# Mutational analysis of a nanobody designed against RecX

The target was the regulatory protein RecX from a Peptococcaceae bacterium, possibly a single domain of it, and the binder was a nanobody.

Target sequence: MIITKSNSGKTCLSVALNLLSRRPMTTCNIRKRLKAKGFAAEEIESAIDRLKEWNYLDDHSFAVTLIKSKSKKQSRKKVFYDLISAGIDQKLADSLLESYYPDERELESCLILAQKLLPLERQKWQRKVHKSTVPRGKESEIIIYQKLRAKLILKGYSLNTVQSALAQVFERENY

Starting nanobody sequence: DVQLVESGGGLVQPGGSLRLSCAASESIFKNKAMAWYRQGPGEQRELVAVILSDGSTLYADSVKGRFTISRDNAKNMVYLLMSNLRPEDTAVYYCNRFSREPWGQGTQVTVSS

Predicted starting complex, target first:
């Protein structure tokens, strides 16, 4: 298609440097962006090689940063999918998650979400009780527990993590 | 003692439909949230759909809009109606209440082009 130079007169490398100055990207992401701007495959790979030589492109460092920033509010499973979506190799993603997202961190993340969700679900339930459409008292807490459990599992948290987080939030283990 | 029995699986073409059934004992079923899980080859078991004791439902994003969970409290039955099936829905499907073991044998669903 376009074989040598950018359509705008800018070199592939200069465009790539500009993109990277604005936000970190993986090799996969920068390749896609440069292709979309019309650069030829050989020119794109040459630019990538230079960027790696100069340490402007580092998928390992990208992945570690992403794990550290996202593990605060997302399950390990969700962060894994974000890494894969960004083009990080599955074996590298697994290895880095083992190191930077241990079970203790996942419990902390899950607990934060559970603490946020519980009062919201209780408020929703109180509105239903005023309409006399749902049970009151202990039965309502059982249903709220079940709902939070389902939501946390669907967000990708492990069963053990969810059970531990909900035990702390409800100060009970028997829901 | 047999407490959960899944049935209704089979071979189906892409775009097809199946209805899975789960017969549960009253002690497992009454006033409990019930769920369908699935496990594909070499994969971990994943939650697919939940129906709470009040009848409200939740779904995994991968099946939302295509699958419908329901329950019949009088018969202690849970159902999963699967529509617009895709090859990636191929799995053994399990019925259970939340966080409980043991698991049943499940029912195989195979979506083959």
């Amino acid at each position: 298609m376009i074989i040598t130079k950018s359509n705008s007169g800018k070199t592939c490398l200069s465009v790539a440097l500009n993109l990277l100055s604005r936000r970190p990207m993986t090799t996969c992401n920068i390749r896609k962006r440069l292709k979309a701007k019309g650069f030829a495959a050989e020119e794109i790979e040459s630019a990538i090689d230079r960027l790696k030589e100069w340490n402007y492109l580092d998928d390992h460092s990208f992945a570690v940063t992403l794990i550290k920033s996202k593990s605060k509010k997302q399950s390990r499973k969700k962060v894994f999918y974000d890494l894969i979506s960004a083009g990080i190799d599955q074996k590298l993603a697994d290895s880095l998650l083992e190191s930077y997202y241990p079970d203790e961190r996942e419990l902390e993340s899950c607990l934060i979400l559970a603490q946020k969700l519980l009062p919201l679900e209780r408020q929703k339930w109180q509105r239903k009780v005023h309409k006399s459409t749902v049970p009151r008292g202990k039965e309502s807490e059982i249903i709220i527990y079940q709902k939070l459990r389902a939501k946390l599992i669907l967000k990708g948290y492990s069963l053990n993590t969810v059970q531990s987080a909900l035990a702390q939030v409800f100060e009970r283990e028997n829901y | 003692d047999v407490q959960l029995v899944e049935s209704g699986g089979g071979l189906v073409q892409p775009g097809g439909s199946l209805r899975l059934s789960c017969a549960a004992s009253e002690s497992i079923f009454k006033n409990k949230a019930m769920a369908w899980y699935r496990q594909g080859p070499g994969e971990q078991r994943e939650l697919v759909a939940v129906i709470l004791s009040d009848g409200s439902t939740l779904y995994a994003d991968s099946v939302k809009g295509r699958f419908t969970i329901s329950r019949d409290n009088a018969k202690n039955m849970v159902y999963l109606l699967m529509s617009n099936l895709r090859p990636e829905d191929t799995a053994v499907y399990y019925c259970n209440r939340f966080s409980r073991e043991p698991w049943g044998q499940g029912t195989q669903v195979t979506v083959s082009s």

The site was helical, centred on the target's Ile143 to Leu154. It combined polar Gln146 and basic Lys147, Arg149 and Lys151 with nonpolar Ala150, Ile153 and Leu154. The nanobody approached it with all three CDR loops and framework residue Leu47, numbered sequentially rather than by an antibody scheme.

All structures and effects described here are computational predictions, untested by experiment. Each variant was built from, and compared with, the baseline, meaning the best design up to that point.

## F98W

Phe98, in the nanobody's CDR3, rested against the target's Arg149, Ala150 and Ile153. Binding after F98W was predicted to be worse than that of the baseline. No reliable binding mode emerged, perhaps because the larger indole ring lacked room.

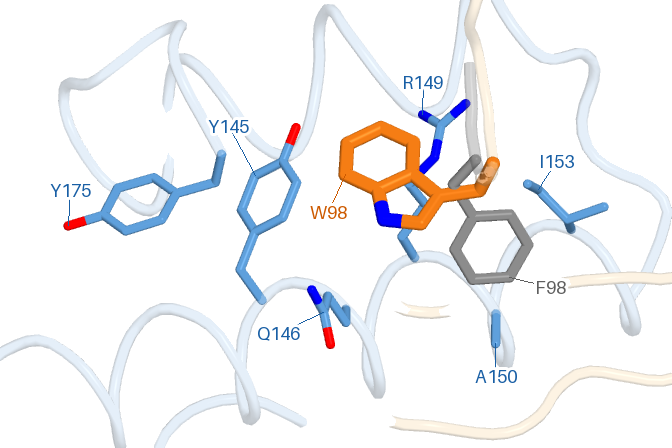
F98W superimposed on the baseline pose near the target's Arg149, Ala150 and Ile153, with the old side chain gray, the new one orange and target residues blue. Here and below, any dashes link polar atoms that lie close in one sampled model; the text counts only contacts that most of the models share.

## L52A+L58W

In CDR2, Leu52 contacted the target's Gln146 and Lys147, while Leu58 covered Ala150, Lys151 and Leu154. For the L52A+L58W variant, the modelled interface bound less well. Its placement was uncertain, and either lost packing at 52 or added bulk at 58 could have been responsible.

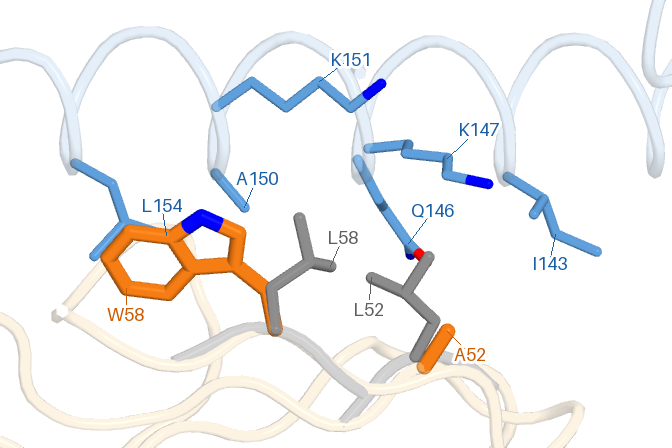
L52A+L58W superimposed on the baseline pose, with the target's Gln146, Lys147, Ala150 and Leu154.

## D54Y+Y59H

Asp54 of CDR2 lay against the target's Ile143, and Tyr59 only grazed Leu154. D54Y+Y59H produced weaker predicted binding. Without a dependable model of the complex, the mutations' effects could not be separated.

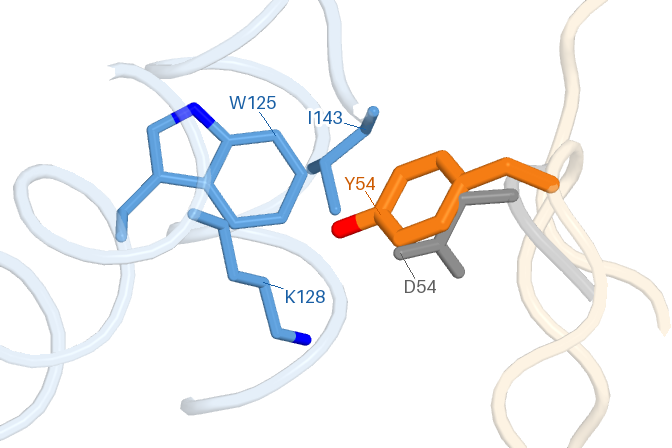
D54Y superimposed on the baseline pose beside the target's Trp125, Lys128 and Ile143.

## L52I

L52I moved the side-chain branch closer to the backbone at the CDR2 position facing the target's Gln146 and Lys147. The variant showed a predicted gain in affinity and became the baseline. Ile52 kept the same partners, while the nanobody's Asp54 gained a salt bridge to Lys147 and the Phe98 backbone a hydrogen bond to Arg149. A β-branched residue may have steadied the strand and positioned its neighbours better.

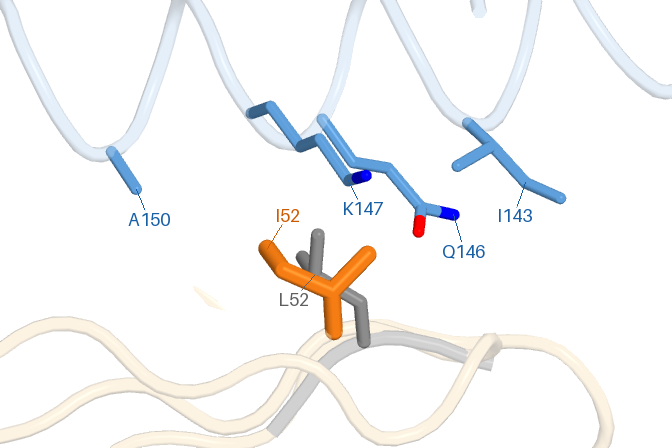
L52I with the target's Ile143, Gln146, Lys147 and Ala150.

## D54Y

The nanobody's Asp54 now formed salt bridges with the target's Lys128 and Lys147 besides touching Ile143. After D54Y alone, computed binding was far worse than the baseline's. The variant could not be placed reliably. Tyrosine removed the negative charge that complemented these lysines, a likely cause, although its bulk may have contributed.

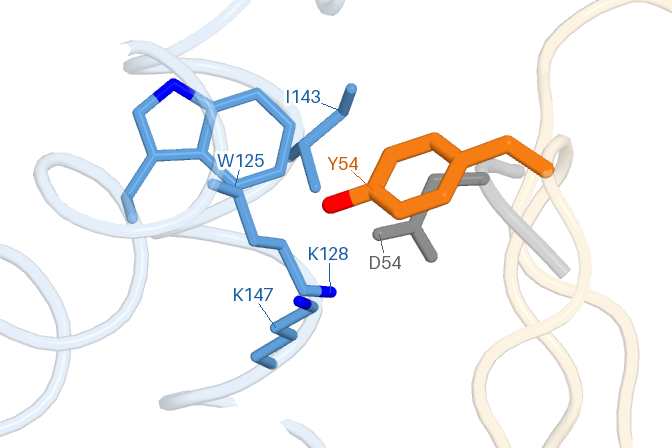
D54Y superimposed on the baseline pose among the target's Lys128, Ile143 and Lys147.

## L58V

L58V shortened the CDR2 side chain covering the target's Ala150, Lys151 and Leu154. This variant's interface was predicted to bind more weakly. Val58 reached the same residues, but the nanobody's Ala33 lost its contact with Gln146, and Ser53 its hydrogen bond to that residue. The shorter side chain may have changed how the nanobody sat on the helix.

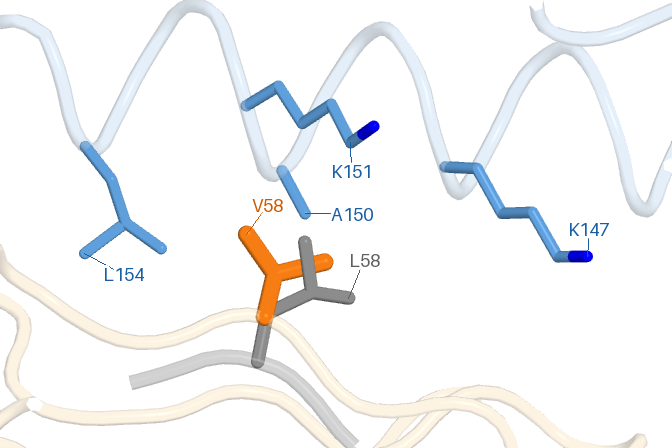
L58V facing the target's Ala150, Lys151 and Leu154.

## I52Y+S56E

In CDR2, Ile52 adjoined the target's Gln146 and Lys147, and Ser56 brushed Lys147. The predicted result of I52Y+S56E was much weaker binding. No trustworthy arrangement was found. Glutamate might be expected to suit a nearby lysine, but any benefit could have been masked by crowding from tyrosine; neither mutation was isolated.

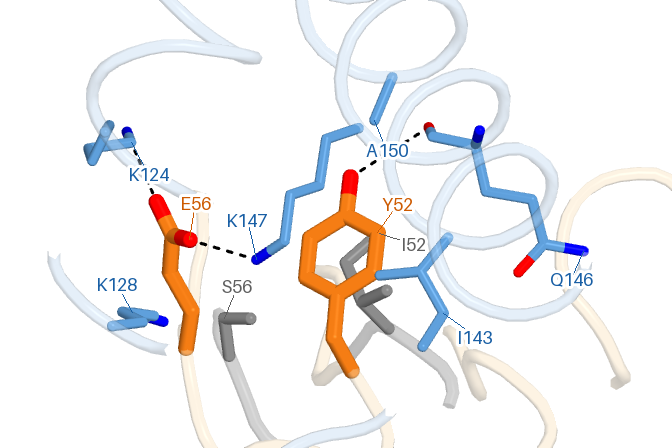
I52Y+S56E with the target's Lys128, Gln146 and Lys147.

## F98W on the L52I background

The nanobody's Phe98 now hydrogen-bonded through its backbone to the target's Arg149 while still contacting Arg149, Ala150 and Ile153. Here F98W gave a large loss of predicted affinity. The complex was again poorly defined, reinforcing the inference that tryptophan was too bulky.

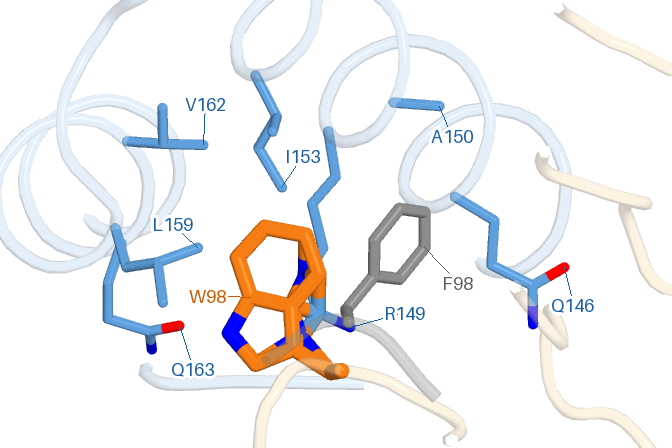
F98W near the target's Arg149, Ala150 and Ile153.

## A33L

Ala33 of CDR1 sat against the target's Gln146. Binding after A33L was expected to be poorer than the baseline's. Leu33 still touched Gln146, but the backbone hydrogen bond from the nanobody's Phe98 to Arg149 disappeared. The larger residue may have held the nanobody slightly off the helix.

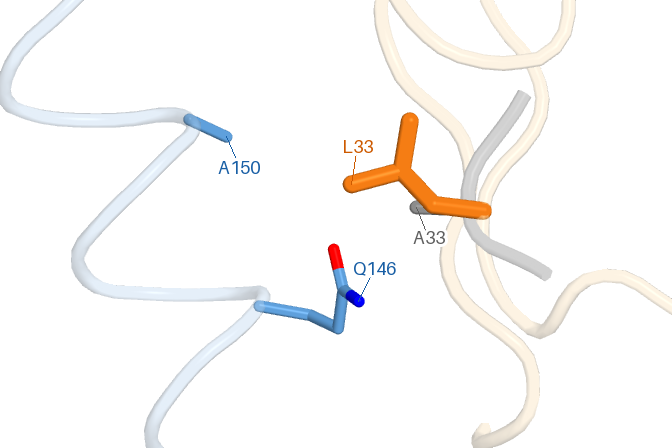
A33L beside the target's Gln146 and Ala150.

## V50R

Val50 of CDR2 made a nonpolar contact with the target's Ala150. For the V50R variant, the modelled interface bound far less well. It had no well-defined orientation, plausibly because a long, positive side chain had entered a tight spot flanked by basic target residues.

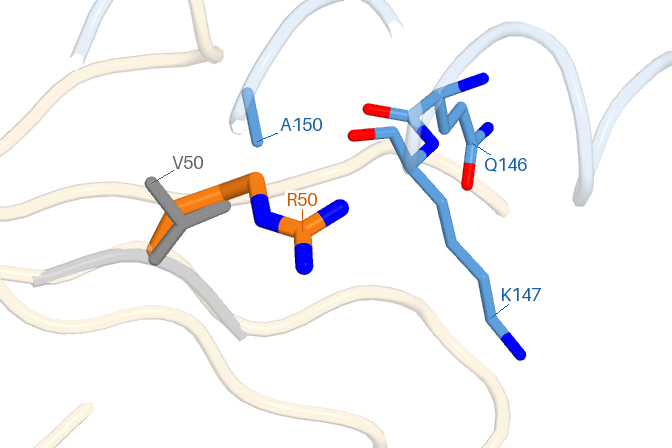
V50R superimposed on the baseline pose near the target's Gln146, Lys147 and Ala150.

## K32N+S99G

Lys32 of CDR1 skimmed the target's Gln146, and Ser99 of CDR3, originally hydrogen-bonded to Arg149, now lay against Leu159. K32N+S99G produced tighter predicted binding, and both mutations were carried forward. Neither new residue held a persistent target contact, and the nanobody's Ser53 lost its hydrogen bond to Gln146, so the contacts did not explain the gain. Reduced positive charge or a more flexible CDR3 might have helped, but neither mutation could be credited alone.

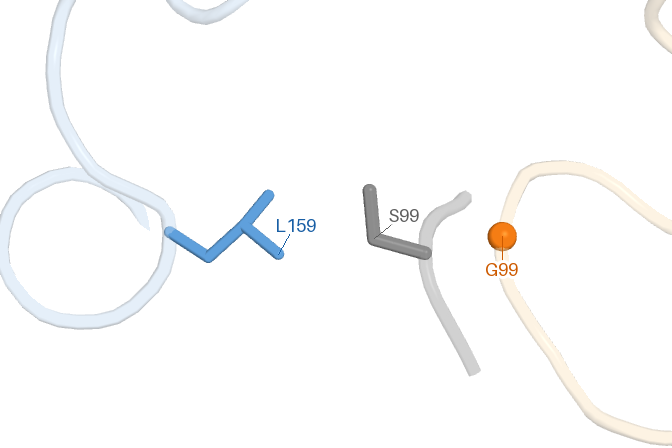
S99G with the target's Leu159.

## F98L

F98L placed a smaller, aliphatic side chain where the CDR3 phenylalanine met the target's Arg149, Ala150 and Ile153. The variant gained predicted affinity and became the baseline. Leu98 preserved those contacts and the backbone hydrogen bond to Arg149. The target's Gln146 gained hydrogen bonds with the Asn31 backbone and with both the backbone and side chain of Ser53, although the nanobody's Ser56 lost one to Lys147. Together with the tryptophan results, this suggested that less bulk allowed closer seating.

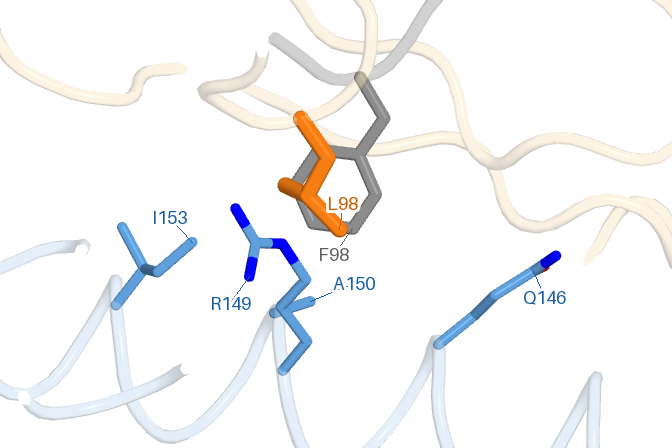
F98L with the target's Gln146, Arg149, Ala150 and Ile153.

## Y59F

Y59F removed the hydroxyl from a CDR2 residue only marginally in contact with the target's Leu154. Predicted binding was on par with the baseline's, and Tyr59 was retained. Phe59 remained peripheral, so the hydroxyl appeared unimportant. The nanobody's Leu58 lost contact with Ala150 at no evident cost.

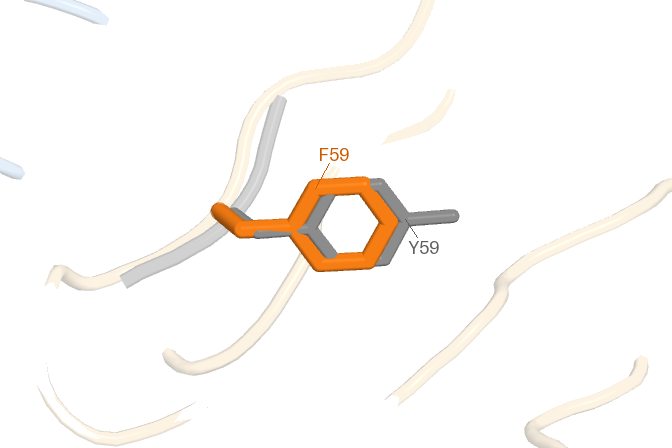
Y59F, with no target residue close enough to be drawn.

## G99V

Gly99 of CDR3 made only glancing contact with the target's Arg149 and Leu159. The G99V interface was computed to bind worse. Val99 found no stable partner, while the nanobody lost the Leu58 contact with Ala150 and the Leu98 backbone hydrogen bond to Arg149. A branched side chain may have restricted the loop conformation supporting that bond.

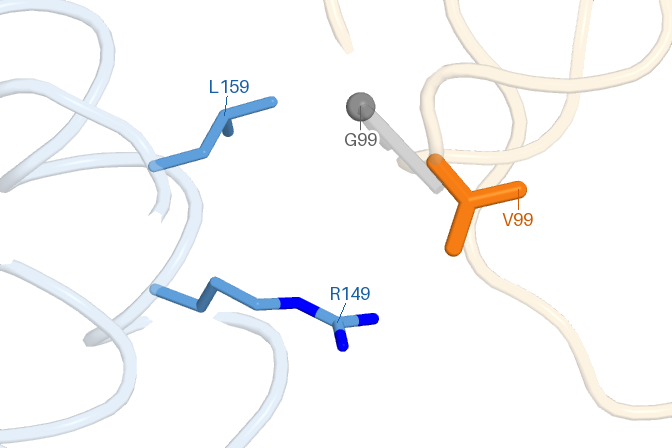
G99V near the target's Arg149 and Leu159.

## N32Y+L58W

Asn32 of CDR1 lay at the fringe of the target's Gln146, and Leu58 of CDR2 covered Ala150, Lys151 and Leu154. N32Y+L58W resulted in far weaker predicted binding, with no credible placement on the target. Both variants containing Trp58 had fared poorly, consistent with crowding, but each carried another mutation.

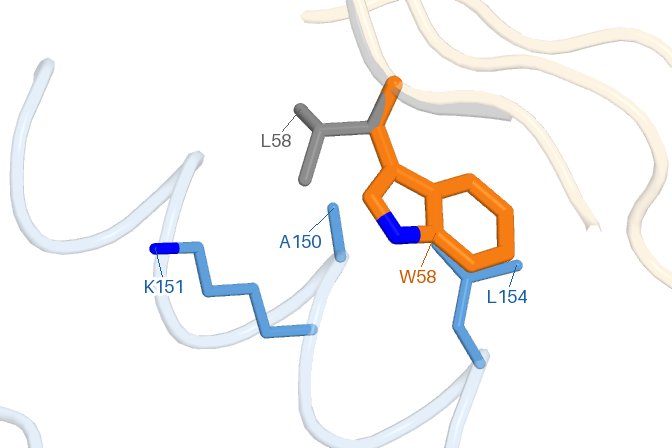
L58W superimposed on the baseline pose against the target's Ala150, Lys151 and Leu154.

## I52V

I52V trimmed one carbon from the CDR2 side chain touching the target's Gln146 and Lys147. Predicted affinity was essentially unchanged, and Ile52 was kept. Val52 maintained the same contacts. Since valine matched isoleucine, which had surpassed leucine, β-branching seemed more important than length.

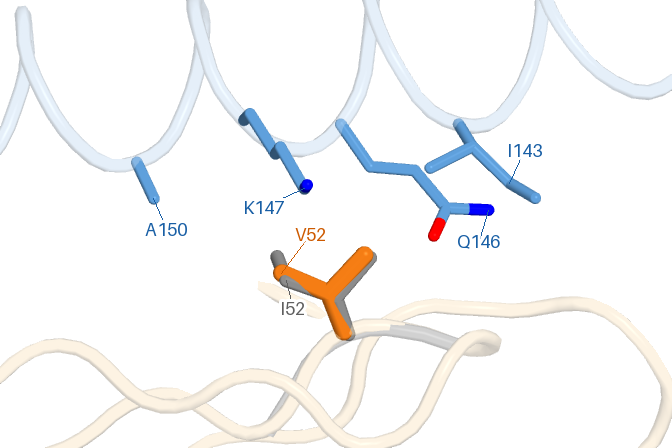
I52V beside the target's Gln146, Lys147 and Ala150.

## N32Q+G99I

The nanobody's Asn32 lightly touched the target's Gln146, as Gly99 did Arg149 and Leu159. Modelled binding after N32Q+G99I fell below the baseline's. Gln32 remained marginal and Ile99 settled against Leu159, while the nanobody's Leu58 lost contact with Ala150. The result resembled G99V, suggesting a cost of branching at 99, although Gln32 may have contributed.

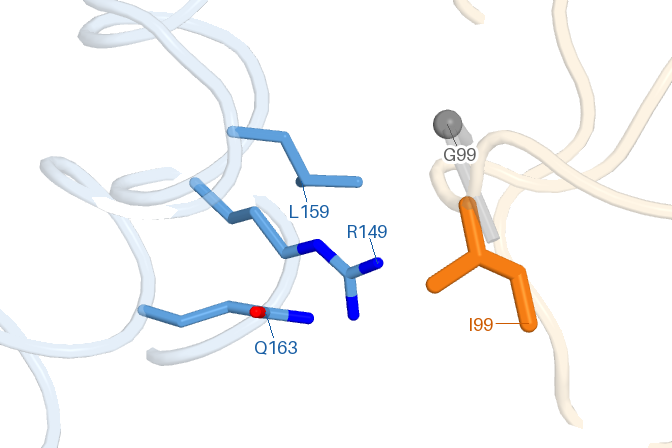
G99I with the target's Arg149, Leu159 and Gln163.

## The resulting design

The best design was K32N+L52I+F98L+S99G. It was predicted to bind far better than the starting nanobody, and its interface was modelled with confidence.

Final nanobody sequence: DVQLVESGGGLVQPGGSLRLSCAASESIFKNNAMAWYRQGPGEQRELVAVIISDGSTLYADSVKGRFTISRDNAKNMVYLLMSNLRPEDTAVYYCNRLGREPWGQGTQVTVSS

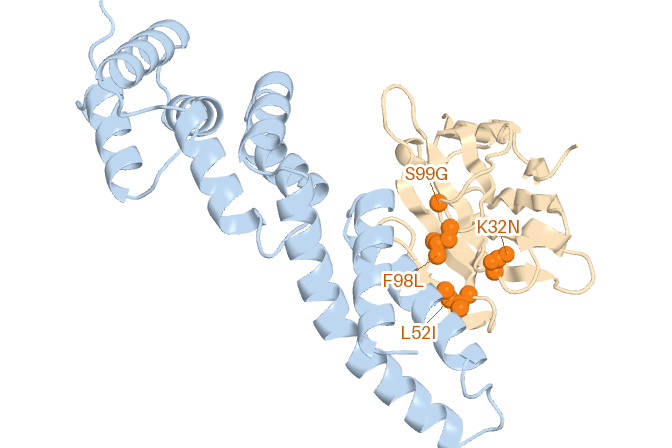
The final complex, with the target pale blue, the nanobody pale orange and side chains differing from the start shown as orange spheres.

## What the target asks of a binder

The predictions favored compact aliphatic side chains along the target helix: alanine at nanobody position 33 against Gln146, valine at 50 against Ala150, and isoleucine or valine at 52 against Gln146 and Lys147. Leucine was preferred at 58, over Ala150, Lys151 and Leu154, and at 98, against Arg149, Ala150 and Ile153. Framework Leu47 covered Ile153 and Leu154 but was never varied.

Around this core, the models favored Asp54, paired with the target's Lys128 and Lys147. The nanobody's Asn31 and Ser53 hydrogen-bonded to Gln146, while the Leu98 backbone and Arg100 engaged Arg149. Asn32 and Gly99 were favored as a pair, and position 59 accepted tyrosine or phenylalanine.

The predictions argued against tryptophan at 98, arginine at 50, tyrosine at 54, leucine at 33 and valine at 58 or 99. Large aromatics at 32, 52 and 58 were also suspect, though tried only in combinations. Overall, they favored modest, well-fitting side chains that preserved the polar contacts with the target's Gln146, Lys147 and Arg149.